The starting design is a 63-residue minibinder that lays two helices against the mechanosensitive ion channel protein MscS from Micrococcaceae. Every structure and outcome described here comes from computational prediction, and none has been measured in an assay.

Target sequence, possibly one domain of the protein: MAFDDDKQLRELRRVLPLAHLTVGELWLKYFAIGGSAGQFEVEAYLFAAHTLPVLERDLVAQALNEHFMDLGVDVRIPYSAAVDPGGETGSGELGG

Starting binder sequence: SPALRRRIAQLMAVIGRLLDKVRNGEATDFEREELGKIIANSERFLAAQPDPEEAAEIVRENA

In silico complex, binder last:
């Protein structure tokens, strides 16, 4: 996956300011739900300097989506199946 | 299992770092809340392992 064309990352970056989380805080939420990438790897992903495996990218999105639900903010980052080629928009089921 | 060993090492390092911050008075409310979740989820993770003796051994190695 090319850094410049990651639609999931672009949407994530667009809404991330609404979360009011530092990168370290986001990483902690990601880690708490099973994320296995290190904090520097997640930071590099967020700044489009490196990519993550699909499952790890989806866990970052899940961490933010759960945070938005807790805040009552009506924002949802799509998961990789909804944005990748051949993916169907609206299938959005990632169980925790 | 290399994946299990890696995850336990990560869990213990993160928990240890956050506990040090709590001990030093440096932990934010956010960090205290996430630490509680990490501890609870690590207990569930360890309980779900197919070989709990292996998991317990790895925990002792990192203690």
């Amino acid at each position: 996956m090319a850094f410049d064309d990651d639609k999931q990352l672009r949407e994530l970056r667009r809404v991330l300011p609404l979360a009011h989380l530092t990168v370290g805080e986001l990483w902690l939420k990601y880690f708490a739900i099973g994320g296995s990438a290190g904090q520097f790897e997640v930071e590099a992903y967020l700044f489009a300097a490196h990519t993550l495996p699909v499952l790890e990218r989806d866990l970052v999105a899940q961490a933010l989506n759960e945070h938005f639900m807790d805040l009552g903010v009506d924002v949802r980052i799509p998961y990789s199946a909804a944005v990748d080629p051949g993916g169907e928009t609206g299938s959005g089921e990632l169980g925790g | 299992s290399p994946a299990l060993r890696r995850r336990i090492a990560q869990l213990m390092a993160v928990i240890g770092r956050l506990l040090d911050k709590v001990r030093n008075g440096e932990a934010t409310d956010f960090e205290r809340e996430e630490l509680g979740k990490i501890i609870a989820n690590s207990e569930r993770f360890l309980a779900a392992q197919p070989d709990p003796e292996e998991a317990a051994e790895i925990v002792r190695e990192n203690a």

On the binder's first helix, Arg7, Gln10, Leu11 and Val14 surround target Phe31, and Leu18 meets target Leu28. Arg7 and Gln10 also hydrogen-bond to the target backbone. On the second helix, Phe30 and Glu34 cover target Leu28 and Lys29, Ile38 rests against target Phe31 and Ala32, and Asn41 hydrogen-bonds to the backbone of that alanine.

The first candidate carries F30L, and its predicted binding strength seems level with that of the starting design, which remains the parent sequence. Binder Phe30 touches target Leu21, Glu25, Leu28 and Lys29, whereas leucine reaches only Glu25 and Lys29. A smaller hydrophobic side chain apparently suffices here.

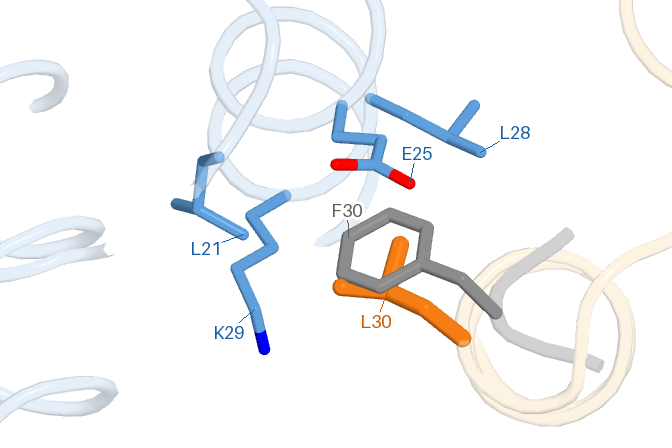
F30L beside target Leu21, Glu25, Leu28 and Lys29, with the old side chain gray, the new one orange and target residues blue. Only one of the repeated predictions is pictured each time, with dashes for its possible hydrogen bonds; the text goes by what most predictions agree on, which may be fewer bonds.

For Q10F with L18I, the prediction is much worse binding. In the parent sequence, Gln10 lies against target Phe31 and hydrogen-bonds to the Ser36 backbone, while Leu18 contacts target Leu28. A phenylalanine side chain cannot make that bond, but the candidate has no reliable modelled placement, so neither swap can be singled out.

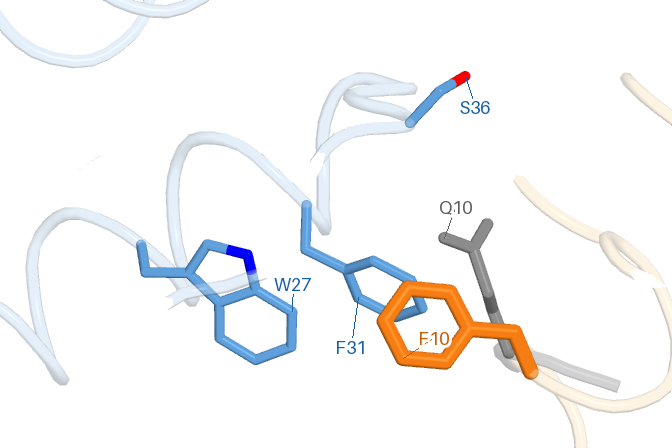
Q10F with target Trp27, Phe31 and Ser36.

With E34F, the binder's modelled grip on the target loosens sharply. Binder Glu34 lies along target Leu28 and Lys29 and forms a salt bridge with the lysine. How the candidate sits is uncertain, but a rigid, bulky ring may fit poorly where a flexible polar chain lay.

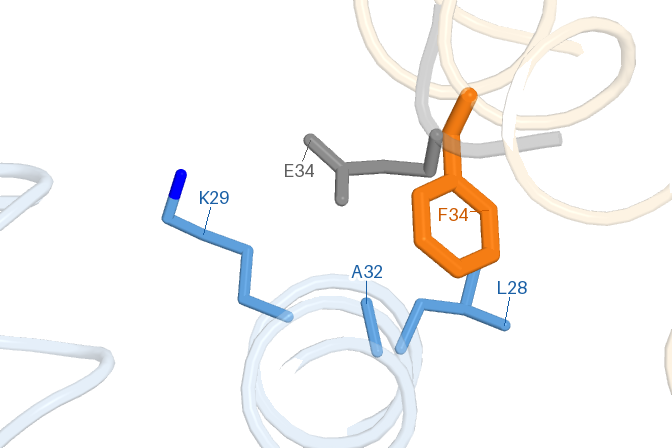
E34F with target Leu28, Lys29 and Ala32.

If F30E, E34A and S42F are applied together, binding is expected to drop steeply. Binder Glu30 takes over the salt bridge to target Lys29 but loses Leu28, Ala34 keeps only target Leu28, and position 42 makes no lasting contact either way. Binder Thr28 gains a hydrogen bond to target Glu25, while binder Glu33 approaches the like-charged target Asp70. The new polar bonds probably cannot offset the thinner packing and added repulsion.

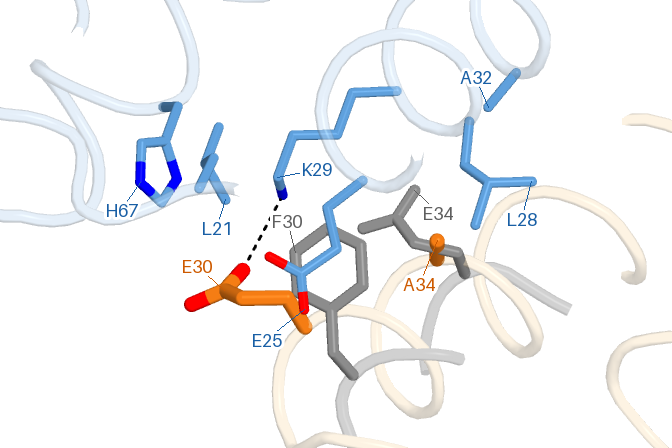
F30E and E34A near target Leu21, Glu25, Leu28 and Lys29.

For the candidate with L11Y and E34Q, predicted affinity rises, and it becomes the parent sequence. Binder Tyr11 contacts target Phe31 as leucine did, and Gln34 stays against target Leu28 and Lys29 without the salt bridge. Binder Arg7 shifts away from target Phe31 to bond with the Gly34 backbone and touch Ser36. The salt bridge thus appears dispensable, although the gain cannot be assigned to either swap.

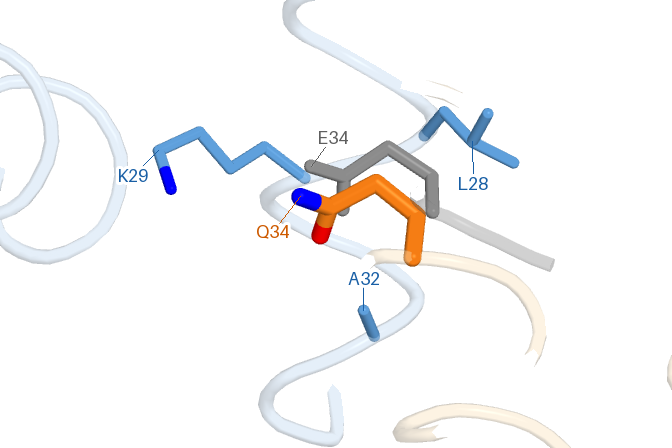
E34Q with target Leu28, Lys29 and Ala32.

The R7T swap counts as a predicted loss for binding. Binder Arg7 hydrogen-bonds to the backbone of target Gly34 and Gly35 and leans on Ser36, whereas threonine holds no consistent contact. Arginine's length and hydrogen-bond donors seem to be what engage this loop, where glycines leave the backbone accessible.

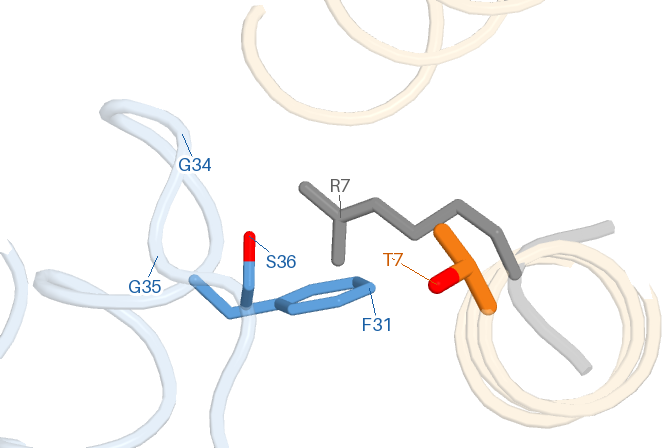
R7T with target Phe31, Gly34, Gly35 and Ser36.

With F30Y and Q34N, computed binding strength is far lower than for the parent sequence. Binder Phe30 and Gln34 together cover target Leu21, Glu25, Leu28 and Lys29, but their replacements cannot be placed with confidence. The added hydroxyl, the shorter amide side chain or both could be responsible.

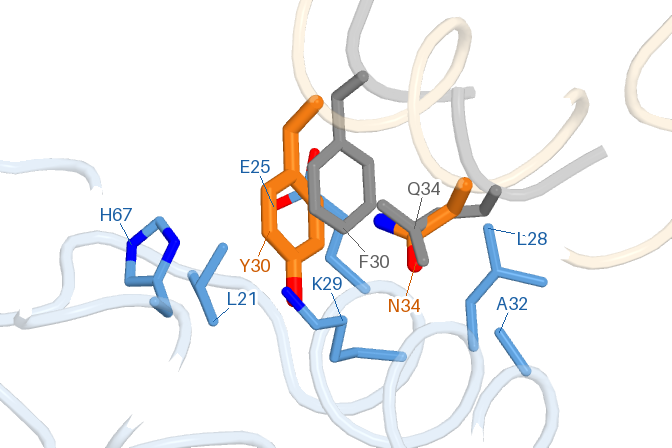
F30Y and Q34N near target Leu21, Glu25, Leu28 and Lys29.

For Q34A alone, the prediction is worse binding. Binder Gln34 lies across target Leu28 and Lys29, while alanine only grazes Leu28, and binder Ile38 loses contact with that leucine too. Position 34 appears to need enough length to span both target side chains.

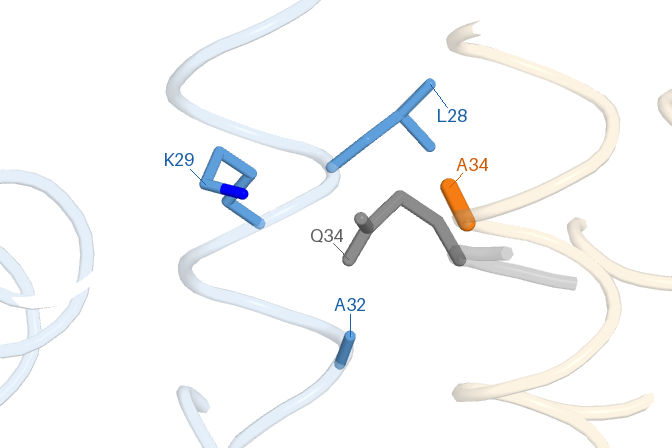
Q34A with target Leu28, Lys29 and Ala32.

The modelled grip of the candidate carrying F30W and I38T loosens greatly. In the parent sequence, Phe30 meets target Leu21, Glu25 and Lys29, and Ile38 sits on the nonpolar patch of target Leu28, Phe31 and Ala32. No dependable arrangement emerges for the candidate. Tryptophan may be too large, or threonine too small and polar for that patch.

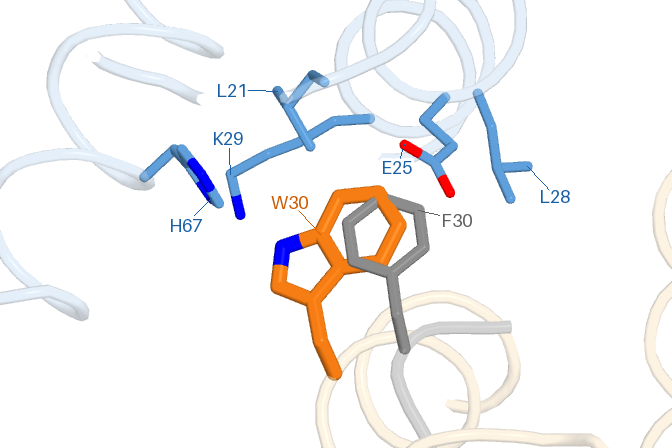
F30W near target Leu21, Glu25, Leu28 and Lys29.

If Q10S is applied, binding is predicted to go down. Both side chains touch target Phe31, so the contacts do not explain the loss. Glutamine may simply cover more of the ring than serine can.

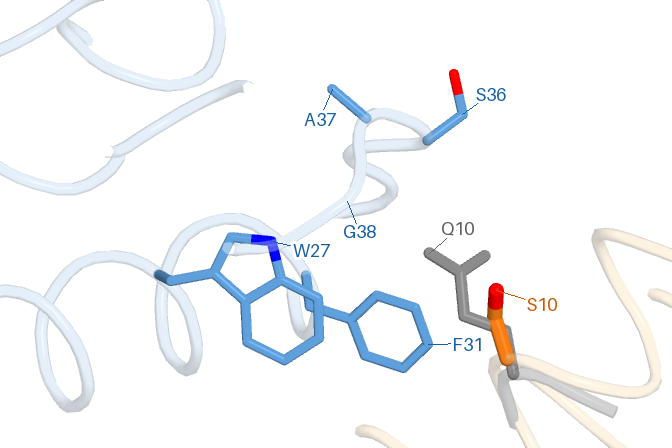
Q10S near target Trp27, Phe31 and Ser36.

For Q10K with E31I, computed affinity falls relative to the parent sequence. Binder Lys10 keeps target Phe31 and adds Trp27, while binder position 31 only brushes target Leu28 before and after. The extra contact brings no net benefit, and the cause of the decline is unclear.

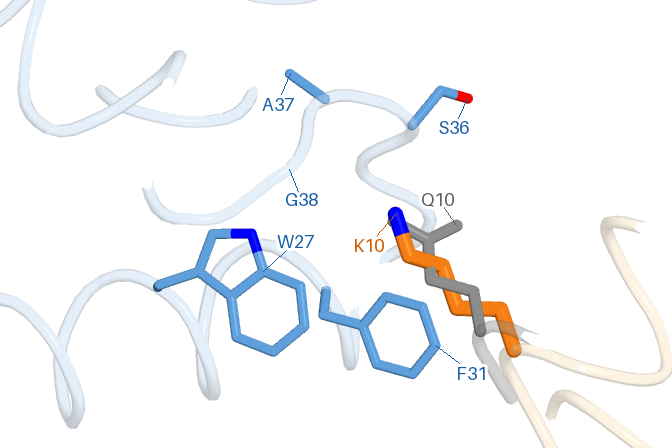
Q10K near target Trp27, Phe31 and Ser36.

The N41R swap counts as a predicted win for binding and joins L11Y and E34Q in the parent sequence. Binder Asn41 hydrogen-bonds to the backbone of target Ala32, whereas arginine lies against target Ile33 and Gly34, where the helix ends. Packing by the longer chain seems to outweigh both the lost bond and the loss of binder Ile38's contact with target Leu28.

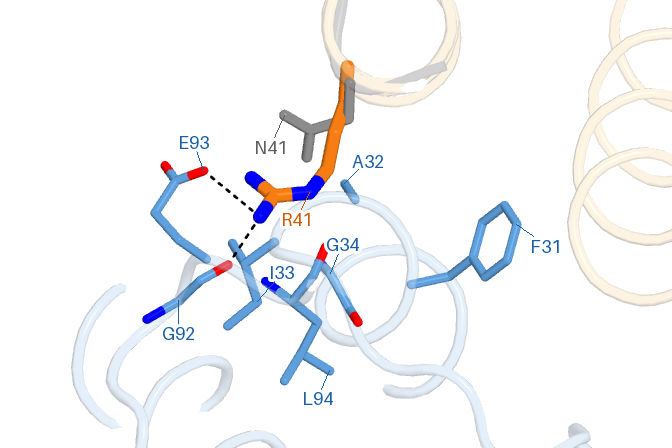
N41R near target Ala32, Ile33 and Gly34.

With Q10T and Q49Y, predicted binding strength is far lower than for the parent sequence. Binder Thr10 touches target Trp27 and Phe31 but lacks glutamine's hydrogen bond to the Ser36 backbone. Position 49, in a binder loop, makes no stable contact in either form, and target Leu28 trades binder Phe30 for Ile38. The missing bond is a plausible cause, though the swaps are not separated.

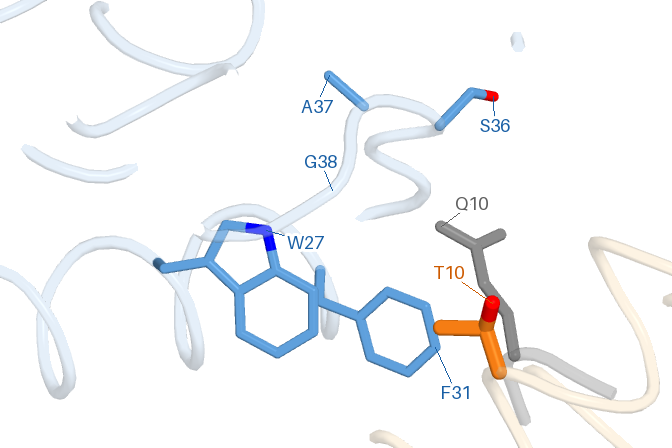
Q10T near target Trp27, Phe31 and Ser36.

For L18Y with I38F, much worse binding is expected. Binder Leu18 contacts target Leu28, and binder Ile38 fits against target Phe31 and Ala32. Larger aromatic rings might crowd these contacts, but the candidate's position is too uncertain to confirm this.

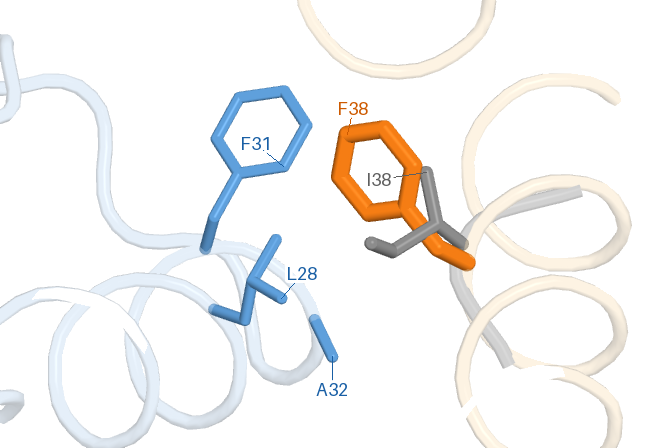
I38F laid onto the parent sequence's pose, with target Leu28, Phe31 and Ala32.

With Y11Q, L19Q and R41N, the modelled grip neither tightens nor loosens appreciably, and the parent sequence stands. Binder Gln11 still touches target Phe31, position 19 has no regular partner, and Asn41 retreats from target Ile33 and Gly34 to Ala32. Since this reverses a favorable swap, the other changes may compensate, though the contacts do not show how.

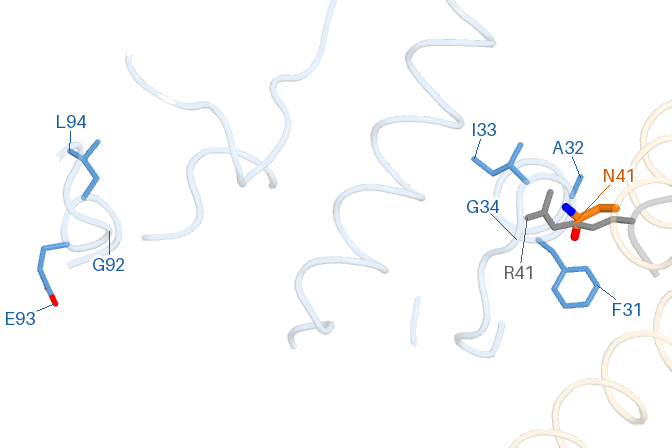
R41N near target Ala32, Ile33 and Gly34.

If F30Y and R41V are applied, predicted binding goes down sharply. Binder Tyr30 gains a hydrogen bond to the backbone of target Glu25 but leaves Leu28 and Lys29. Binder Val41 gives up target Ile33 and Gly34 and scarcely reaches Ala32. Reduced packing at both sites on the second helix probably costs more than the bond returns.

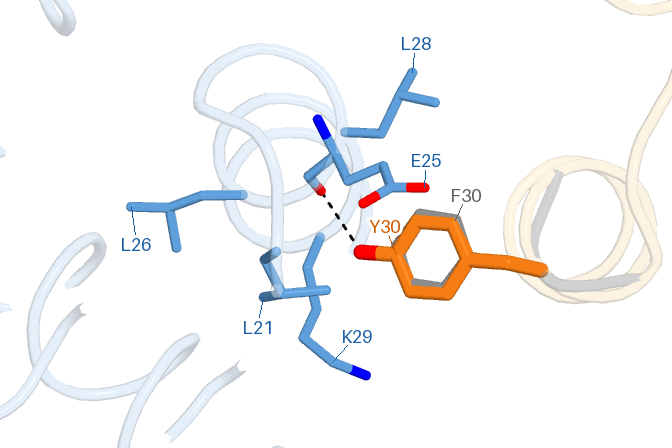
F30Y near target Leu21, Glu25, Leu28 and Lys29.

For the candidate with R7H, Q10G and R41H, computed affinity falls far below that of the parent sequence. The three original residues all engage the target loop from Gly34 to Ser36. The candidate has no well-defined pose, consistent with shorter replacements failing to reach that loop, and glycine may also destabilize the binder's helix.

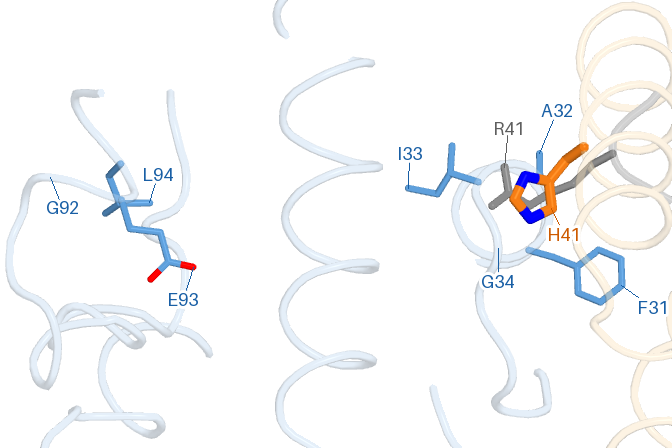
R41H near target Ala32, Ile33 and Gly34.

Together, Y11R, R17L and R41F count as a predicted win, and all three are kept. Binder Arg11 stays against target Phe31 and adds hydrogen bonds to the backbone of Phe31 and Gly35. Binder Phe41 covers target Ile33 and Gly34 as arginine did, and Leu17 drops a marginal contact with target Trp27. Meanwhile, binder Arg7 loses its bond to target Gly35, and binder Phe30 leaves target Leu21. The new backbone bonds may contribute, but no swap is tested alone.

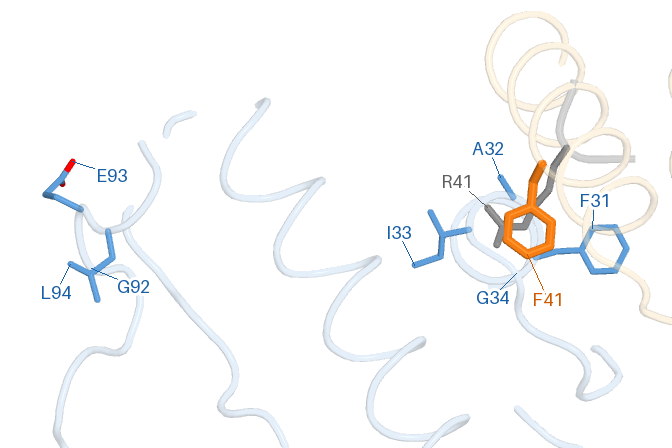
R41F near target Ala32, Ile33 and Gly34.

This candidate is the best overall. It differs from the starting design by L11R, R17L, E34Q and N41F, and is predicted to bind far better, with a confidently modelled interface.

Final binder sequence: SPALRRRIAQRMAVIGLLLDKVRNGEATDFEREQLGKIIAFSERFLAAQPDPEEAAEIVRENA

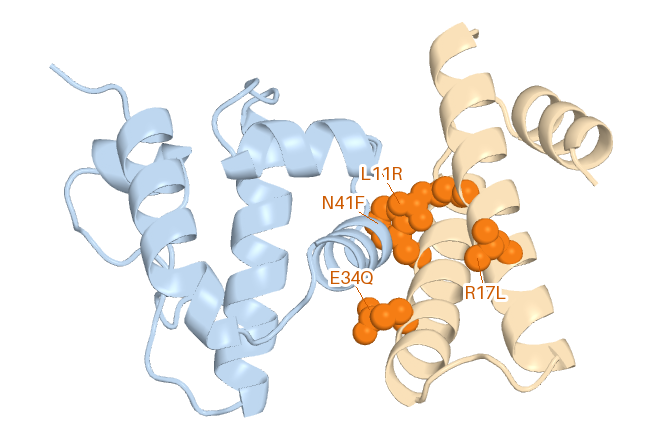
The final complex, with the target pale blue, the binder pale orange and side chains that differ from the start as orange spheres.

The predictions favor a binder that surrounds target Phe31 with positions 10, 11, 14 and 38 while hydrogen-bonding to the neighboring glycine loop. On the binder's first helix, that means keeping Arg7 and Gln10, alongside the untested Val14. Position 11 accepts varied side chains, with arginine offering both packing and backbone bonds. On the second helix, they favor phenylalanine or leucine at 30, a long polar residue such as glutamine at 34, isoleucine at 38, and arginine or phenylalanine at 41 to cover target Ile33 and Gly34.

They disfavor short side chains at binder positions 7, 10 and 34, and phenylalanine at 34. Glutamate, tyrosine or tryptophan at 30, valine or histidine at 41, and replacements for Leu18 or Ile38 also look best avoided, though that evidence comes only from combined swaps.